# Reading the interface between a minibinder and a CopY family regulator

The starting design is a helical minibinder of 86 residues that sits with its second and third helices against the target, a CopY family transcriptional regulator from Planctomycetota. All structures and outcomes here are computed rather than measured, so real binding may differ.

Target sequence: MGKQLKFNFNPFKEGLNHVLGTLEKDIMEVLWKHGESSVKDILDTLPAGRNISYSAVITVTNRMTKKALLQKRKVGKAYFYTPIYDREKFFEIISKKVVEGISGFSLQSAMVHFVDYMSQMDPEKIEYFSKLIESKRQSLSKKR

Starting design: PSREEMIAVLVVAVDEAVNEMLDRGEDLGEDDLYEKALDVVEERFGDEFEDEDEEAEVAQAAVQELRRRWENGEGKSRYRRHFRRR

Backbone model:
């Protein structure tokens, strides 16, 4: 039975917290860094200052599986979890969904504001963006 | 419904579901118990929560209460043996 990635975007948070709860983010980072892990492995790897219970990690990992963030396999009575998508692919998916979410208003306006933001932050990123656009234009021409 | 009312409903529903799963011969662990609790919370009270963390906390509380009842002899003795840690 297949599952679809599900998330809610919260614009008042930062980074991955726009689309993931705090514990979900930490679990994803653990799994991306350390590979397939049981709940016990995850708990032992989470920052000690979190004071996270075993039952909380079980509950959150099961929820993440239902949201198609994780997949699991059963070994005896225990489950071992892996992310469905590696870090790069996950960010690609999130980026597309964020763009789609704001493009219902105006994709052109969203792009202008993004470029303006990048130009204020780091002028070298404008040159990178320009090269990326040119590369994509060339790729589209080849498909014709 | 209040948090306490939801937990009371969930404890009964999860207990019944686990009983059926064990009767079918399923080899259940702690993860399975929490997974079923999440399923029941979503099925029965999914519309009551705006925050997924709150939904998960209710499921966690229901499992903890259910295990407490089993330890106090309020469930079938096989549950205590089946879900006993170590």
């Amino acid at each position: 039975m297949g599952k679809q990635l599900k998330f809610n975007f919260n614009p008042f948070k930062e980074g991955l917290n726009h689309v993931l709860g705090t514990l979900e983010k930490d679990i994803m980072e653990v799994l991306w860094k350390h590979g397939e892990s049981s709940v016990k492995d995850i708990l032992d790897t989470l920052p000690a200052g979190r004071n996270i219970s075993y039952s909380a990690v079980i509950t959150v990992t099961n929820r993440m599986t239902k949201k198609a963030l994780l997949q699991k396999r059963k070994v005896g009575k225990a489950y071992f979890y892996t992310p469905i998508y590696d870090r790069e692919k996950f960010f690609e998916i999130i980026s597309k969904k964020v763009v789609e979410g704001i493009s219902g208003f105006s994709l052109q306006s969203a792009m202008v504001h993004f470029v303006d933001y990048m130009s204020q932050m780091d002028p070298e990123k404008i040159e990178y963006f320009s090269k990326l656009i040119e590369s994509k234009r060339q790729s589209l021409s080849k498909k014709r | 419904p209040s948090r306490e009312e939801m937990i009371a409903v969930l404890v009964v529903a999860v207990d019944e579901a686990v009983n059926e799963m064990l009767d079918r011969g399923e080899d259940l662990g702690e993860d399975d118990l929490y997974e079923k609790a999440l399923d029941v919370v979503e099925e029965r009270f999914g519309d009551e929560f705006e925050d997924e963390d709150e939904e998960a906390e209710v499921a966690q509380a229901a499992v903890q209460e259910l295990r407490r009842r089993w330890e106090n002899g309020e469930g079938k003795s096989r549950y205590r043996r089946h879900f006993r840690r170590r």

Along binder helix 2, Glu30, Asp31, Tyr34 and Leu38 lie over a helical stretch of the target that includes Tyr54, Ile58 and Asn62. Binder Asp32, Glu35 and Asp39 form salt bridges with target Lys74, Lys72 and Lys66, respectively. Helix 3 meets target Ser55 and Arg63.

## Round 1: D32N

D32N is predicted to bind worse than the starting design, which remains the reference, the best design so far. Binder Asp32 pairs with target Lys74 and hydrogen-bonds to target Tyr79. Asparagine has a similar shape but no charge, which suggests that the salt bridge matters, although the variant cannot be placed reliably on the target.

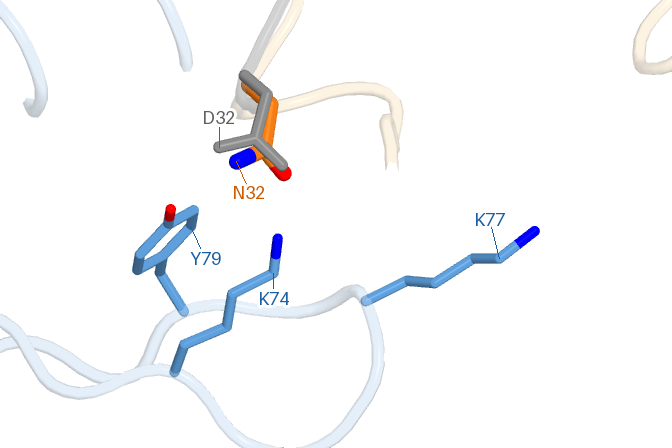
D32N overlaid on the reference pose near target Lys74 and Tyr79, with the old side chain gray, the new one orange and target residues blue. Throughout, dashed lines are the polar contacts of just the one model drawn; the text follows the consensus of the predictions, so the two can differ.

## Round 2: D31M

D31M is expected to hurt, and the reference stands. Binder Asp31 rests against target Ile58 and Tyr79, plausible partners for methionine, yet the variant has no dependable placement. Hydrophobicity alone may not satisfy this site.

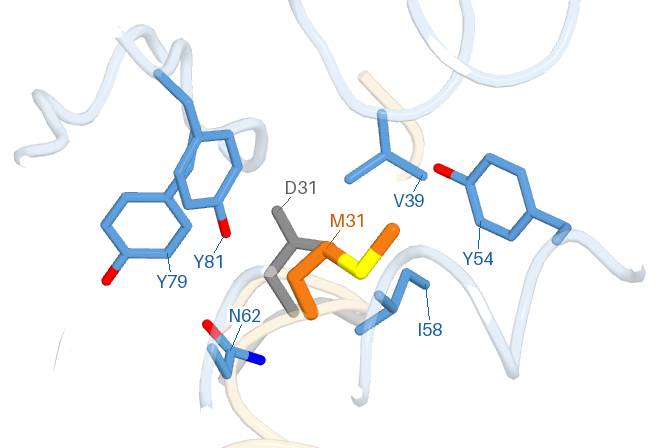
D31M overlaid on the reference pose near target Ile58, Tyr79 and Tyr81.

## Round 3: D32L/L38K/H82A

The modelled interface deteriorates with D32L/L38K/H82A, which is dropped. The binder gives up its charged partner for target Lys74 and puts lysine where Leu38 meets target Asn62 and Arg63, possibly causing repulsion. Binder His82, in helix 4, only grazes target Lys77. The new contacts are uncertain.

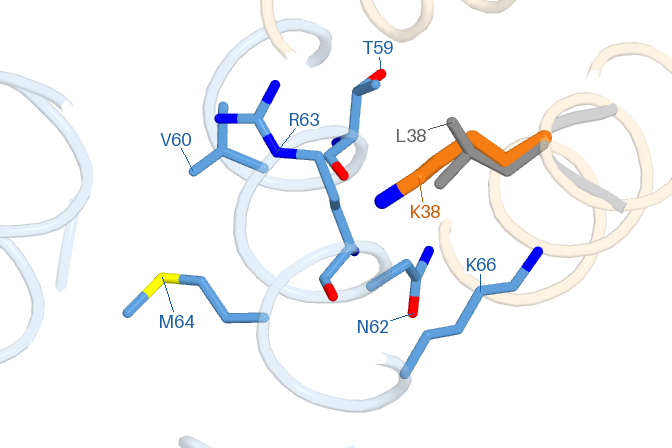
L38K overlaid on the reference pose near target Asn62, Arg63 and Lys66.

## Round 4: D31E

D31E is predicted to bind far better and becomes the reference. Binder Glu31 keeps the contacts with target Ile58 and Tyr79, reaches target Val39 and hydrogen-bonds to target Tyr81, while binder Glu30 leaves Ile58. The extra methylene probably adds packing and brings the carboxylate within reach of the tyrosine hydroxyl. Methionine offers length but lacks this polar tip.

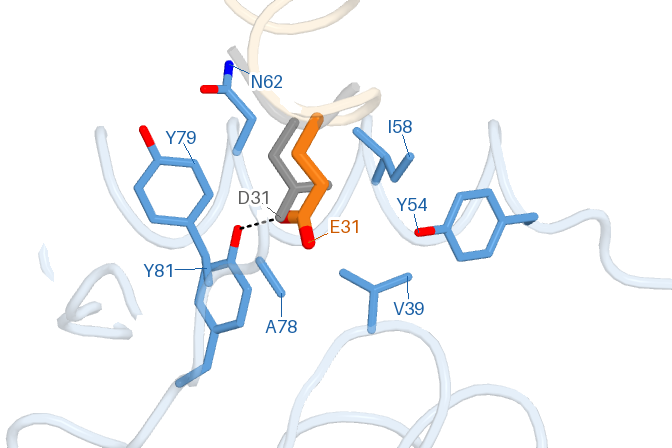
D31E among target Val39, Ile58, Tyr79 and Tyr81.

## Round 5: G29D/E35Y/A62L

G29D/E35Y/A62L is predicted to be strongly deleterious and is discarded. No reliable binding geometry emerges. Tyrosine cannot reproduce the salt bridge from binder Glu35 to target Lys72, and replacing binder Gly29 may strain its loop. Binder Ala62 has no persistent target contact, but a larger residue there could disturb the fold.

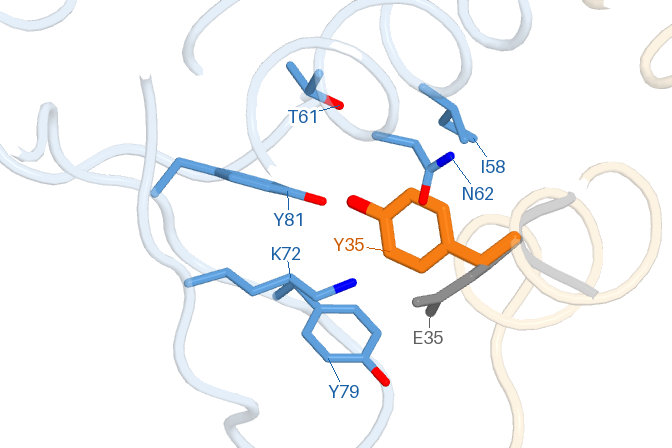
E35Y overlaid on the reference pose near target Asn62, Lys72 and Tyr81.

## Round 6: L28E/D32F/L38K

L28E/D32F/L38K is expected to hurt greatly, so the reference is unchanged. Phenylalanine removes the acid facing target Lys74, and lysine replaces a leucine lying against target Thr59 and Asn62. The new acid in the binder loop apparently cannot compensate, though the variant's placement is too uncertain to say why.

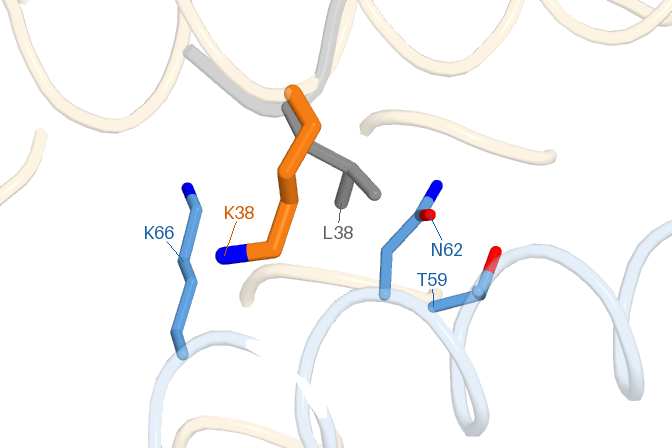
L38K beside target Thr59, Asn62 and Lys66.

## Round 7: E31D/D32S/L38Q

With E31D/D32S/L38Q, the design is predicted to bind much worse and is set aside. It has no trustworthy pose. Shortening binder Glu31 reverses round 4, serine removes the charge opposite target Lys74, and glutamine makes a packing residue polar. All three could contribute.

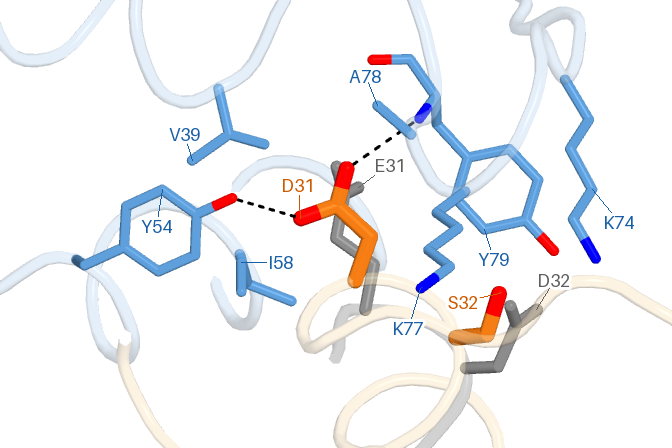
E31D and D32S near target Ile58, Lys74 and Tyr79.

## Round 8: E30D/A56D/Q60D

The modelled interface improves with E30D/A56D/Q60D, and all three substitutions enter the reference. Binder Asp30 adds a hydrogen bond to the existing contact with target Tyr54. In helix 3, binder Ala56 only brushes target Thr59 and Arg63, whereas Asp56 sits against the threonine and forms a salt bridge with the arginine.

These gains seem to outweigh two losses. Binder position 60 trades its hydrogen bond to target Thr59 for a light touch on target Ser55, and binder Glu52 loses a backbone hydrogen bond with target Arg63.

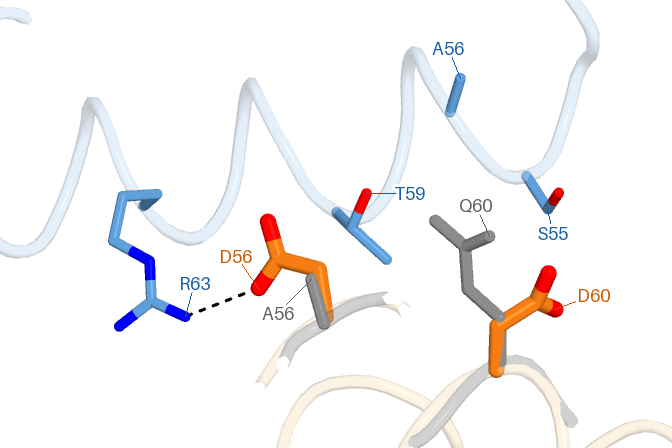
Q60D and A56D near target Ser55, Thr59 and Arg63.

## Round 9: V9T/V18A/K76E

V9T/V18A/K76E is predicted to be beneficial and is carried forward. Binder positions 9 and 18 lie in helix 1 and position 76 in a loop, all without steady target contact before or after. Elsewhere, binder Asp27 gains contact with target Gly76, and binder His82 loses a backbone hydrogen bond with target Lys77. These shifts do not clearly explain the gain.

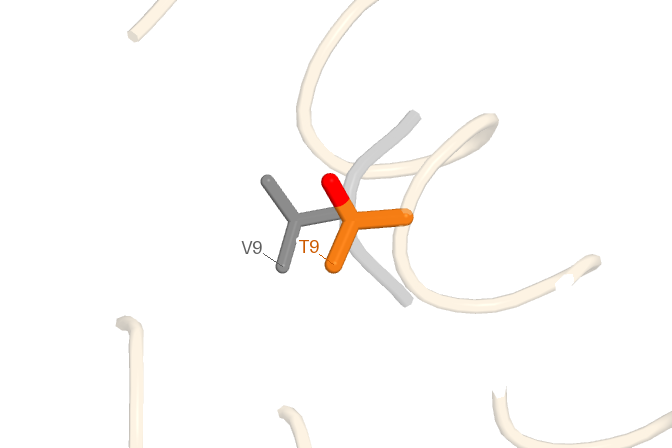
V9T, with no target residue close enough to be drawn.

## Round 10: D30E/E42F/E52D

D30E/E42F/E52D is predicted to bind worse and is not kept. Binder residue 30 moves onto target Ile58, giving up its hydrogen bond to target Tyr54, a possible cause. Binder Asp52 keeps the salt bridge to target Arg63 and adds one to Lys67, while binder position 42 stays out of steady contact. An extra salt bridge does not guarantee a better prediction.

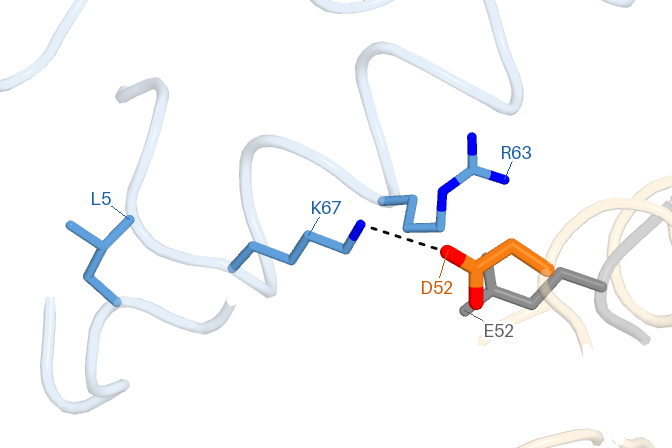
E52D beside target Arg63 and Lys67.

## Round 11: T9V/E31Q/R67L

The modelled interface deteriorates sharply with T9V/E31Q/R67L, and the reference holds. Binder Gln31 still hydrogen-bonds to target Tyr81, but loses the contact with target Val39 and the bond to the target Tyr79 backbone that Glu31 now makes. Binder Asp30 and Asp60 also lose hydrogen bonds, although binder Glu42 gains a salt bridge to target Lys66. The missing carboxylate is a likely cause, but the other two substitutions, which lack steady target contacts, could act through the fold.

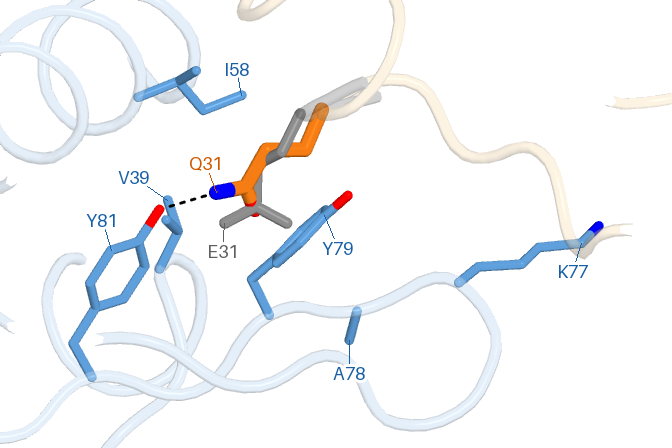
E31Q among target Val39, Ile58, Tyr79 and Tyr81.

## Round 12: L28F/D30E/E35Y

L28F/D30E/E35Y is expected to hurt badly and is rejected. Binder Tyr35 lies against target Asn62, Lys72 and Tyr79 and hydrogen-bonds to Tyr81, but the Lys72 salt bridge is gone. Binder Glu30 scarcely reaches target Tyr54, and binder Phe28 remains peripheral. The added packing, even with binder Glu42 pairing with target Lys66, seems a poor exchange for the lost interactions.

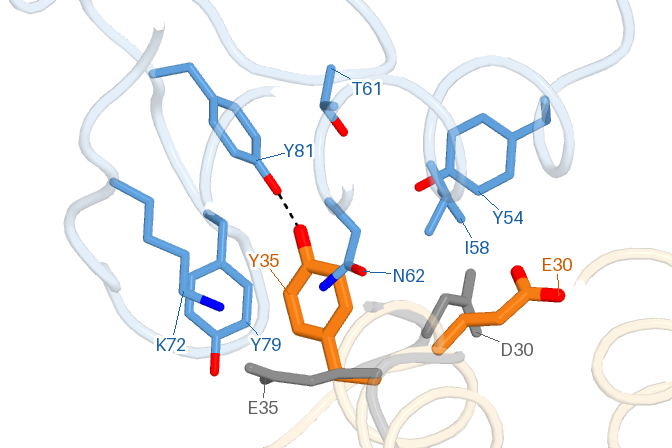
E35Y and D30E near target Tyr54, Lys72 and Tyr81.

## Round 13: D30E/E35Y/E42Y

D30E/E35Y/E42Y is predicted to bind far worse, leaving the reference in place. Binder Tyr35 again trades the salt bridge for packing and a hydrogen bond to target Tyr81. Binder Glu30 touches target Tyr54 without bonding to it, and binder Tyr42 finds no steady partner. The two substitutions shared with round 12 are the likely cause, though neither is isolated.

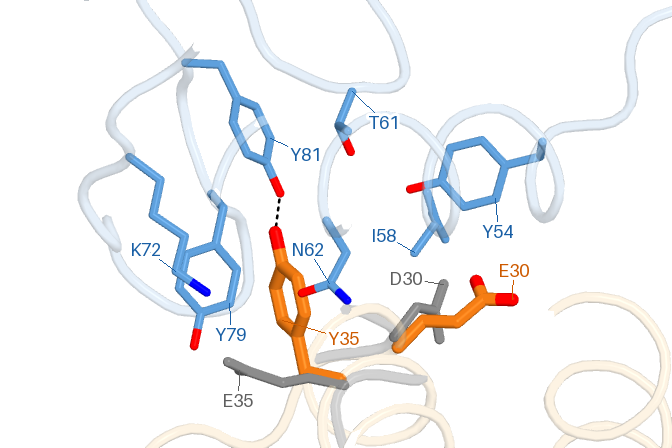
E35Y and D30E near target Tyr54, Asn62, Tyr79 and Tyr81.

## Round 14: D32I

On its own, D32I is predicted to be severely deleterious and is dropped. Isoleucine can make neither the salt bridge to target Lys74 nor the hydrogen bond to target Tyr79, and the variant cannot be positioned with confidence. Together with round 1, this suggests that binder position 32 needs its carboxylate.

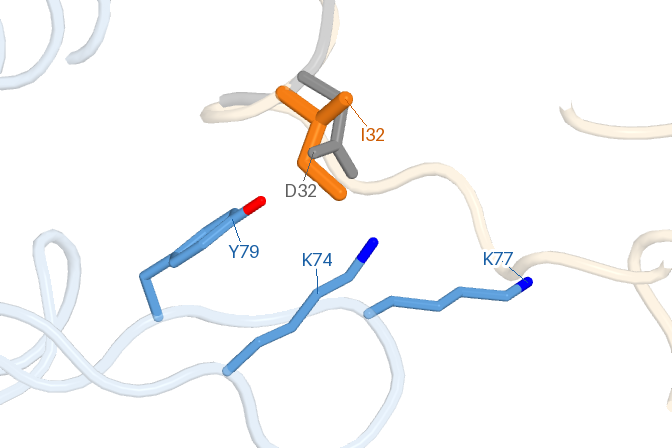
D32I overlaid on the reference pose near target Lys74, Lys77 and Tyr79.

## Round 15: D30P/E35N/D53N

D30P/E35N/D53N is expected to hurt and is not retained. Binder Pro30 contacts target Tyr54 without the hydrogen bond, and binder Asn35 bonds to target Asn62 instead of pairing with Lys72. Binder position 53 now has no steady contact as either residue. Elsewhere, binder Asp60 loses its bond to target Ser55, while binder Glu42 pairs with target Lys66. The polar losses probably dominate.

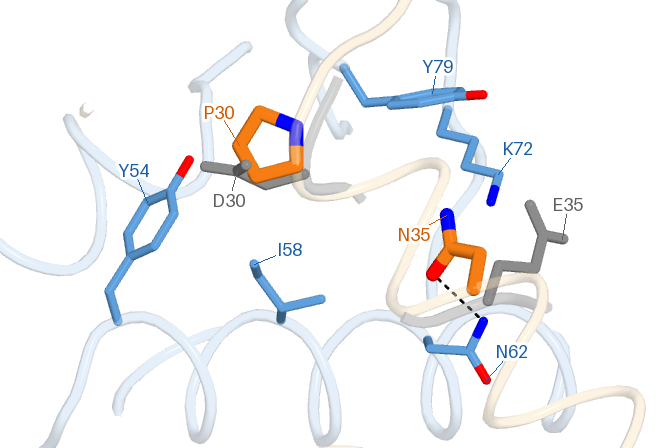
E35N and D30P near target Tyr54, Asn62 and Lys72.

## Round 16: D30L/D32E/D60G

With D30L/D32E/D60G, the modelled interface deteriorates greatly, and the reference stays. The variant's pose is unreliable, but leucine and glycine cannot supply the side-chain hydrogen bonds to target Tyr54 and Ser55, and glycine may loosen helix 3. Binder Glu32 keeps its charge yet may be too long for the site at target Lys74 and Tyr79.

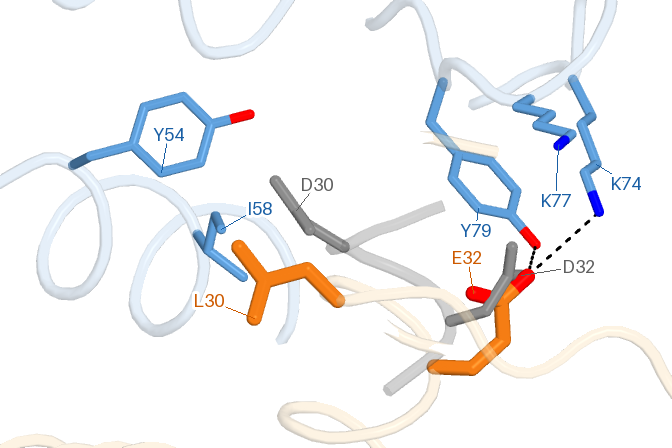
D32E and D30L near target Tyr54, Lys74 and Tyr79.

## Round 17: L28A/E35K/D56A

L28A/E35K/D56A is predicted to bind much worse and is discarded. Binder Leu28 only skims target Lys77, but the other two substitutions remove the acids paired with target Lys72 and Arg63. Binder Lys35 may also repel its intended neighbor on the target, Lys72, though there is no dependable pose to check this against.

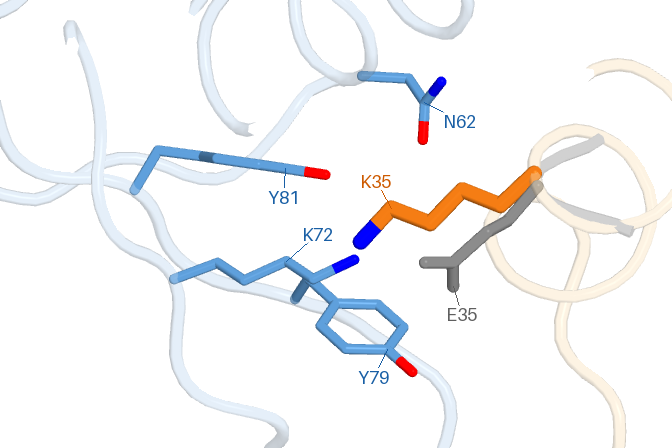
E35K overlaid on the reference pose near target Asn62, Lys72 and Tyr81.

## Round 18: L28F/D30E/K36I

L28F/D30E/K36I is predicted to be deleterious and is not adopted. As in round 10, binder Glu30 abandons target Tyr54 for Ile58, which may explain the decline. Binder Phe28 makes only glancing contacts, and position 36 has no steady ones before or after. The round 9 contact shifts at binder Asp27 and His82 are reversed.

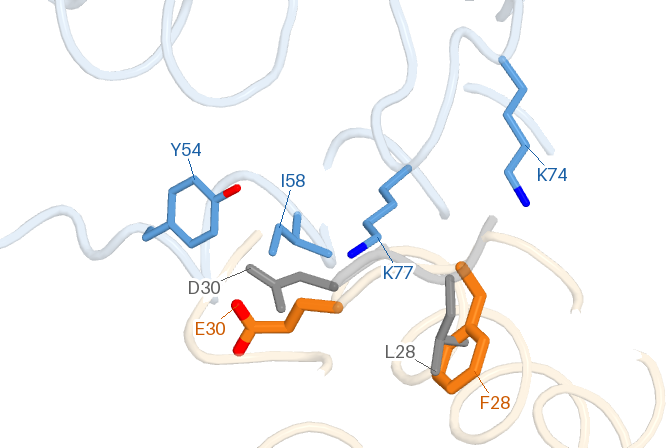
D30E and L28F near target Tyr54, Ile58, Lys74 and Lys77.

## What the predictions favor

The best design is the reference from round 9, which carries V9T/V18A/E30D/D31E/A56D/Q60D/K76E. It is predicted to bind far better than the start, and its interface is modelled with confidence.

Final design: PSREEMIATLVVAVDEAANEMLDRGEDLGDEDLYEKALDVVEERFGDEFEDEDEEDEVADAAVQELRRRWENGEGESRYRRHFRRR

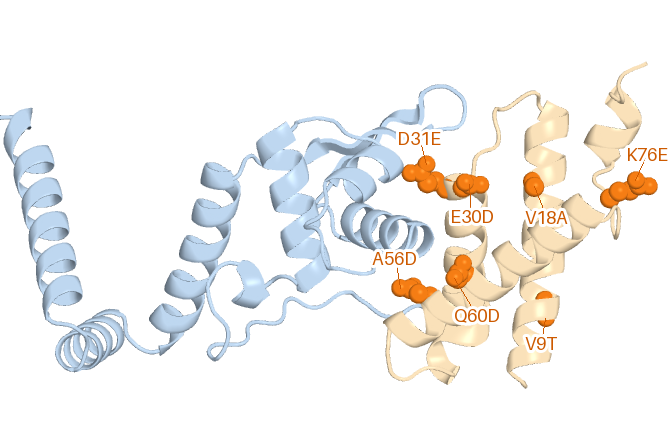
The final complex, with the target pale blue, the binder pale orange and side chains that differ from the start as orange spheres.

The predictions favor an acidic face on binder helix 2, with side chains of suitable length. Single substitutions give the clearest evidence: glutamate at position 31 to reach target Val39, Ile58, Tyr79 and Tyr81, and aspartate at position 32 for target Lys74 and Tyr79.

Combined substitutions give more tentative support to binder Asp30 for target Tyr54, binder Glu35 for target Lys72, and binder Asp56 for target Arg63. Binder Asp60 and Asp39 add polar contacts with target Ser55 and Lys66, while binder Tyr34 and Leu38 provide bulky packing around target Thr59, though none of these is tested alone.

The predictions disfavor neutral residues at binder position 32 and methionine at 31. Combinations that remove the acid at 35, replace Asp30 or make Leu38 polar also fare poorly. Against this target, the models favor keeping well-placed carboxylates over exchanging them for more hydrophobic bulk.